The target was the C-deglycosylation enzyme beta subunit from Microbacteriaceae.

Target sequence: MFDRYIIVENSLRNVEDGADIVGFAFEARCGYYRRLILSMVEELAVSVDGEAIPREDVALTVDGTSYSLEDMRTEYTVAWEFGDPATITVRRPGGLTAGPHELGLAEQLRISYIPVPHTPSTTQTQTVAA

Starting minibinder sequence: GEEREEREIKRFISRTIRGYLRKRGLDLEVDLDNASFMFDERFVTVVAPAKVNGREALLIALYLKLDGKLVYLEALLKIDGILHEVMEPRPV

All structures and outcomes below were predicted by a model, and none was verified by measurement.

## Design 1: positions 71, 76 and 85

V71->P/L76->M/E85->S ranked far lower than the starting binder, which remained the parent sequence. Binder V71 had rested against target Y76, binder L76 against target R34 and Y113, and binder E85 had formed a salt bridge with R34. The model could not place the variant reliably, so its contacts were unknown. Proline may have distorted the strand, and serine lacked the charge to pair with arginine.

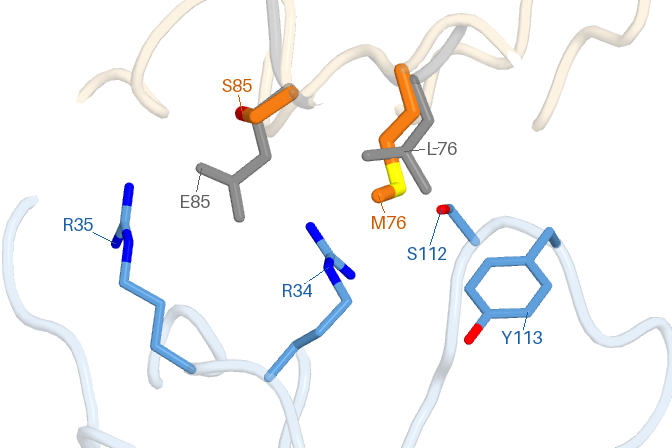
L76->M/E85->S overlaid on the parent pose near target R34, R35, S112 and Y113, with old side chains gray, new ones orange and target residues blue. The close-ups each come from a single predicted structure, whose polar contacts are dashed; the text counts only contacts that most of the models share.

## Design 2: positions 43 and 74

F43->Q/E74->I came out far behind in the prediction and was dropped. In the parent sequence, F43 lay against target E42 and R110, while E74 paired with target R34 and hydrogen-bonded to target S112. No dependable binding mode emerged. Losing the aromatic surface, the polar bonds or both could have been responsible.

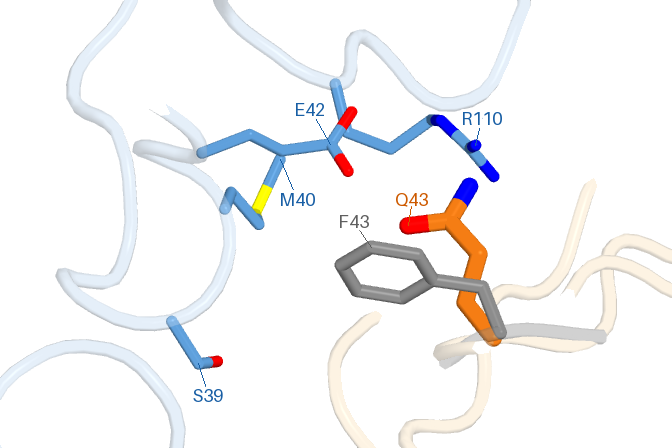
F43->Q superimposed on the parent pose beside target S39, M40, E42 and R110.

## Design 3: positions 43, 64 and 71

Predicted affinity was much lower with F43->L/L64->N/V71->I, so the parent sequence stayed. These binder residues sat on neighboring strands, where F43 had met target E42 and R110, L64 target S39, and V71 target Y76. The variant's placement was uncertain. Removing a ring and adding a polar amide probably disturbed this largely nonpolar face of the sheet.

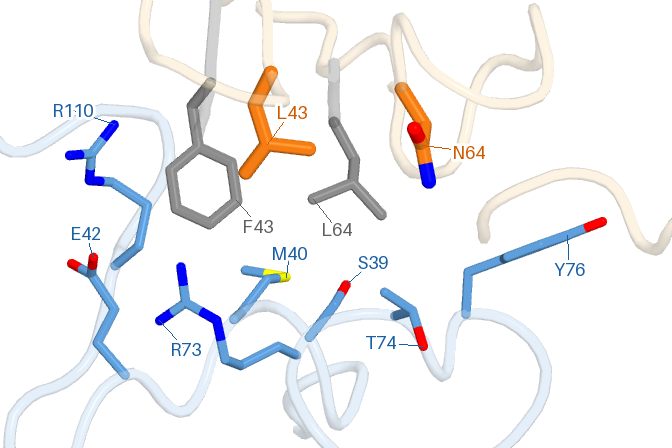
F43->L/L64->N laid over the parent pose, with target S39, M40, E42, R73, T74, Y76 and R110.

## Design 4: positions 64, 73 and 85

L64->A/L73->F/E85->D ranked much lower and was discarded. Binder L64 had contacted target S39, binder L73 had only grazed target I37, S39, M40 and Y76, and binder E85 had paired with target R34. Without a trustworthy complex, the reasons were conjectural: alanine may have left a gap, phenylalanine may have crowded the interface, and aspartate may have fallen short of the arginine.

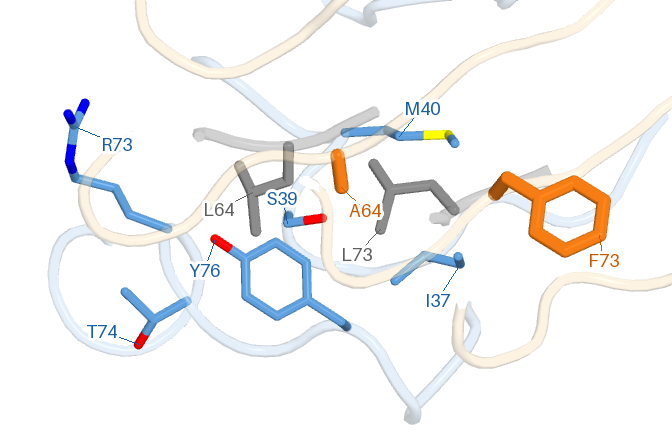
L64->A/L73->F among target I37, S39, M40, R73, T74 and Y76.

## Design 5: positions 43, 60 and 83

The prediction put F43->L/I60->P/L83->V far behind, and none of the changes was kept. Binder F43 had covered target E42 and R110, and binder I60 and L83 had both met target Y113, with I60 also reaching target S112. The model found no convincing arrangement. Proline, lacking a backbone amide hydrogen, may have disrupted the sheet, while the other replacements offered less packing surface.

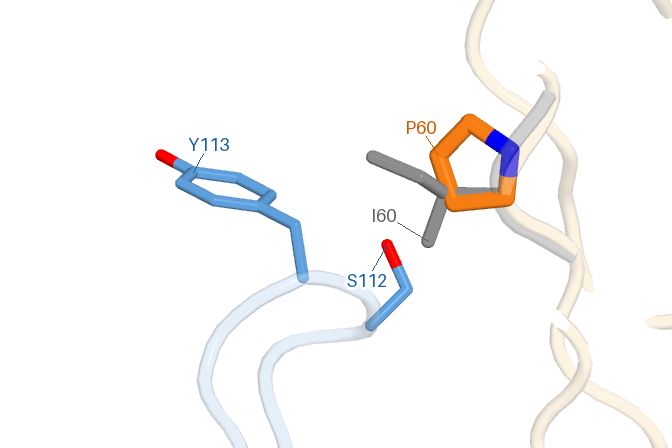
I60->P overlaid on the parent pose next to target S112 and Y113.

## Design 6: positions 40, 42 and 64

With D40->L/R42->K/L64->I, predicted affinity was far lower, leaving the parent sequence in place. From a binder loop, R42 had hydrogen-bonded to the backbone of target S39 and R73 and formed a salt bridge with target E42. Binder D40 had brushed target R110, and binder L64 had met target S39. The variant could not be positioned with confidence. Lysine kept the charge but perhaps could not reproduce arginine's spread of hydrogen bonds, though the other changes may have mattered as much.

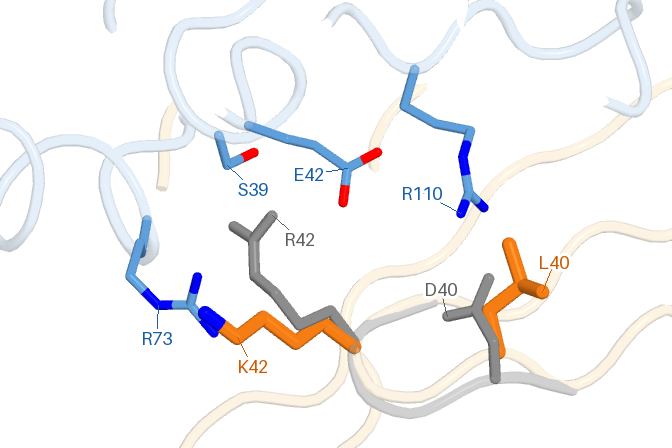
D40->L/R42->K superimposed on the parent pose near target S39, E42, R73 and R110.

## Design 7: positions 17, 30 and 83

I17->V/V30->P/L83->F ranked about level with the parent sequence and was not adopted. Binder positions 17, in the helix, and 30, in the first strand, had no lasting contact with the target before or after. Binder F83 leaned on target Y113 as leucine had, suggesting that either nonpolar side chain could serve there.

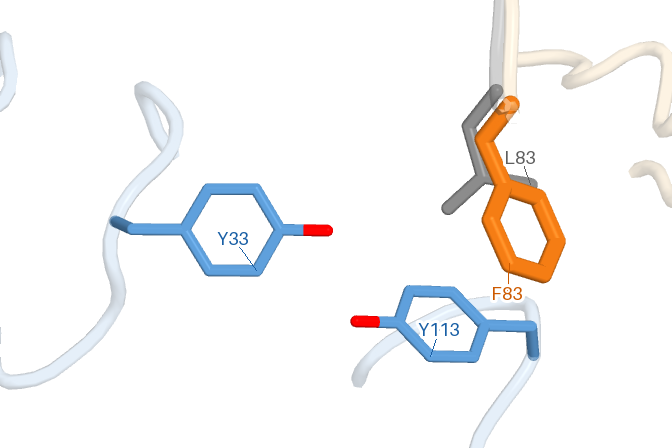
L83->F beside target Y33 and Y113.

## Design 8: positions 42, 85 and 89

R42->M/E85->Y/P89->A fell far behind in the prediction and was set aside. The changes removed the charges that had linked binder R42 to target E42 and binder E85 to target R34, along with the proline resting on target I37. Methionine also could not supply arginine's hydrogen bonds to the target backbone. These losses plausibly explained why no reliable complex was found.

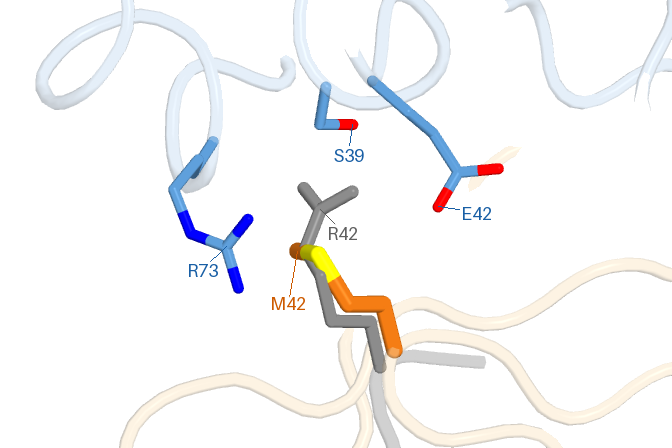
R42->M laid over the parent pose, with target S39, E42 and R73.

## Design 9: positions 83 and 88

L83->F/E88->D came out ahead in the prediction and became the parent sequence. Binder F83 preserved the contact with target Y113. In a binder loop, E88 had lacked a consistent partner, whereas D88 formed a salt bridge with target R35. The shorter acid may have held its charge in a more suitable place. That reading fitted the level result of design 7, which also carried F83, but neither change was tested alone.

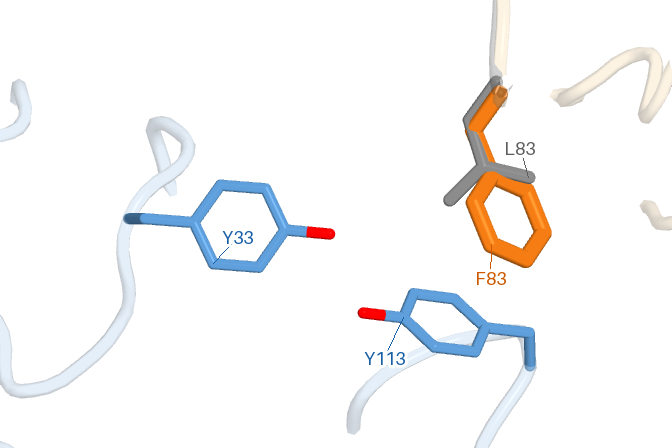
L83->F with target Y33 and Y113.

## Design 10: positions 20, 49 and 72

Y20->H/P49->R/Y72->V ranked far higher and was carried forward as the parent sequence. None of these binder positions, one in the helix and two in strands, steadily touched the target before or after, but contacts shifted elsewhere. Binder L73 settled against target M40. Binder E74 gave up its salt bridge with target R34 and gained hydrogen bonds to target Y32 and the backbone of target S112, while binder E85 stopped packing against R34.

Removing a strand proline and introducing valine, which favors strands, may have adjusted the sheet's fit. No single change could be credited.

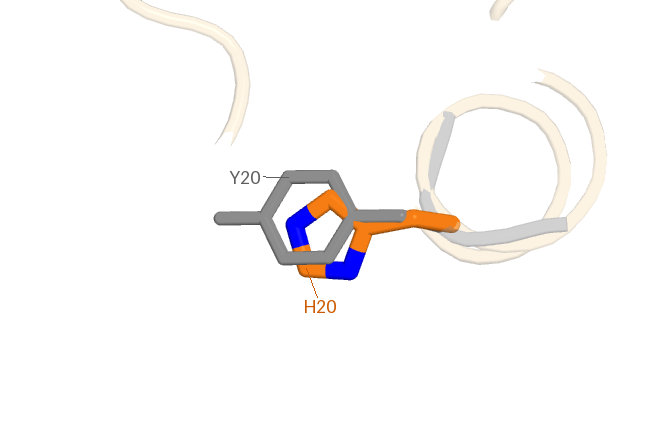
Y20->H, with no target residue near enough to draw.

## Design 11: positions 42, 61 and 73

Predicted affinity for R42->V/A61->G/L73->V was much lower than for the new parent sequence, which was retained. Binder R42 had bonded to the backbone of target S39 and R73, binder A61 had skimmed target S112, and binder L73 had lain against target M40 and Y76. The new contacts could not be established. Valine could not donate side-chain hydrogen bonds at 42 and had less reach at 73, while glycine may have loosened its strand.

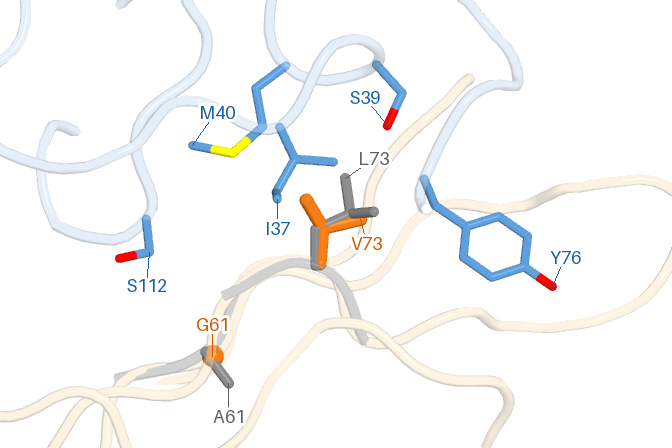
A61->G/L73->V overlaid on the parent pose among target I37, S39, M40, Y76 and S112.

## Design 12: positions 15, 23 and 84

R15->K/K23->E/H84->Y left predicted affinity essentially unchanged and was not taken forward. Binder helix positions 15 and 23 stayed out of regular contact with the target. At binder position 84, histidine had no steady partner and tyrosine only grazed target R34, apparently too lightly to matter.

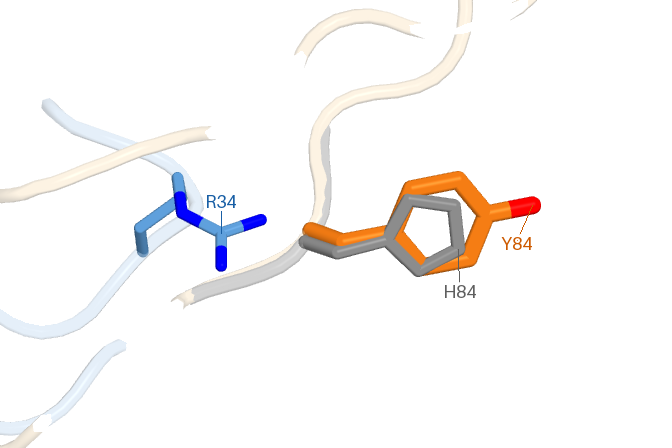
H84->Y near target R34.

## Design 13: positions 73, 83 and 88

L73->K/F83->R/D88->S ranked far below the parent sequence and was dropped. Binder L73 had contacted target M40 and Y76, binder F83 target Y113, and binder D88 had paired with target R35. The model settled on no clear binding mode. Placing positive charges at nonpolar contacts while removing an acid probably suited this arginine-rich target surface poorly.

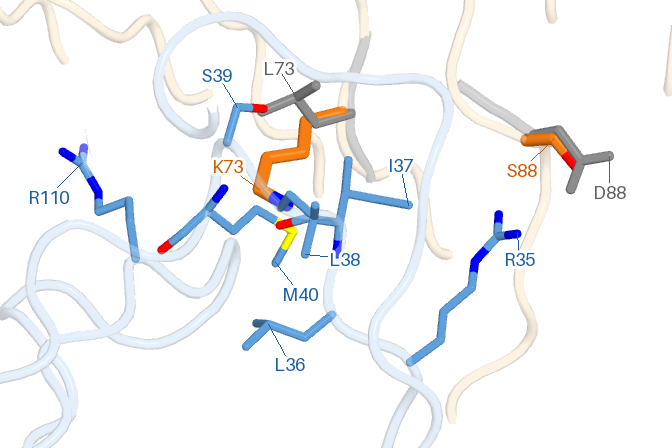
L73->K/D88->S superimposed on the parent pose, with target R35, L36, I37, L38, S39, M40 and R110.

## Design 14: positions 64, 83 and 85

L64->A/F83->E/E85->D came out a long way behind in the prediction, so the parent sequence stood. Binder L64 had met target S39, binder F83 had met target Y113, and binder E85 had by now paired with both target R34 and R35. The variant's pose was unresolved. Reduced packing and a shorter acid at 85 may have outweighed any attraction between the added glutamate and those arginines.

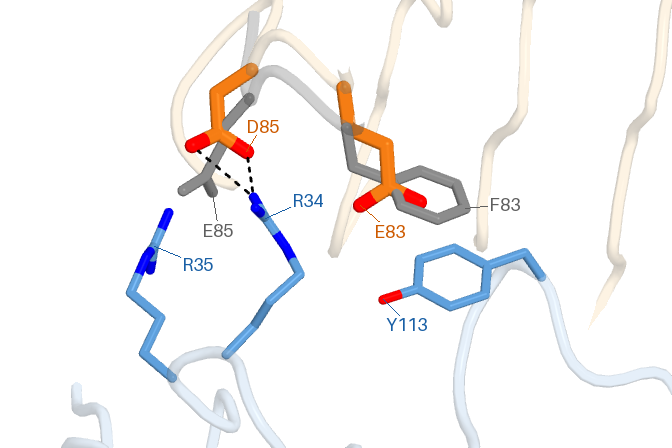
F83->E/E85->D beside target R34, R35 and Y113.

## Design 15: positions 2, 6 and 47

Predicted affinity was higher with E2->R/E6->A/V47->T, which became the parent sequence. Neither the old nor the new binder residues, at helix positions 2 and 6 and strand position 47, engaged the target consistently. Elsewhere, the backbone of binder F83 gained a hydrogen bond to target R34. That bond may have helped, but the contacts did not explain how the changes produced it.

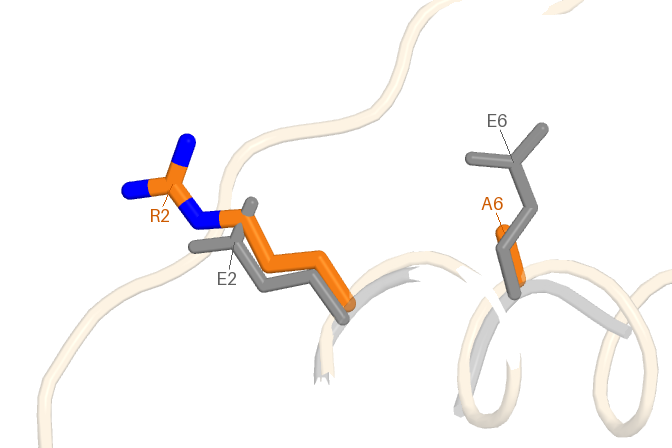
E2->R/E6->A, with no target residue close enough to show.

## Design 16: positions 74 and 89

E74->F/P89->G ranked much lower and was not kept. Binder E74 had hydrogen-bonded to target Y32 and S112, whereas F74 lay against target R34 and M40. Binder P89 had rested on target I37, but G89 merely brushed target Y76. Although binder E85 regained a salt bridge with target R34, binder I60 lost its contact with target S112, binder L73 with target M40, and binder F83 its backbone bond to R34. A bulky ring in a polar site, a looser loop or both may have shifted the sheet.

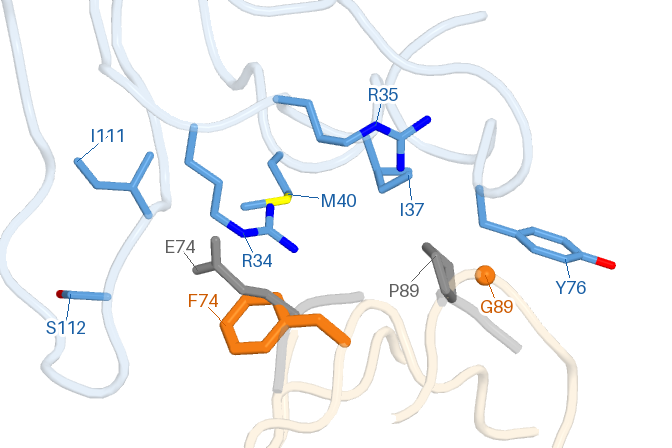
E74->F/P89->G among target R34, R35, I37, M40, Y76, I111 and S112.

## The final sequence and what the predictions favor

Design 15 was the best overall and ranked far higher than the start. It carried E2->R/E6->A/Y20->H/V47->T/P49->R/Y72->V/L83->F/E88->D, and its interface was modelled with confidence.

Final sequence: GREREAREIKRFISRTIRGHLRKRGLDLEVDLDNASFMFDERFVTVTARAKVNGREALLIALYLKLDGKLVVLEALLKIDGIFHEVMDPRPV

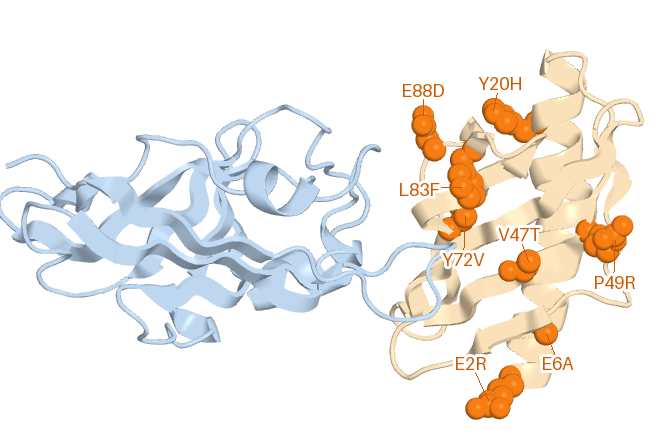
The whole final complex, with the target pale blue, the binder pale orange and side chains that differ from the start as orange spheres.

The predictions favored a binder sheet with a substantial nonpolar face. Binder I60, L76 and F83 gathered around target Y113, binder L62 and L73 met target M40, and binder L66, V71 and P91 met target Y76. Binder F43 covered target E42 and R110, while binder M38, L64 and P89 contacted target P115, S39 and I37, respectively.

They also favored specific polar partners: arginine at binder 42 for target E42 and the backbone of target S39 and R73, glutamate at binder 74 for target Y32 and S112, and acids facing target arginines, with binder D40 opposite R110 and binder E85 and D88 opposite R35.

Designs ranked far lower when they included prolines in contacting strands, smaller or charged residues on the nonpolar face, or replacements for binder R42, E74 or E85. Those that ranked higher kept the chemistry of the interface and altered its edge or the scaffold behind it. Because changes always came in groups, the preference at any one position remained an inference.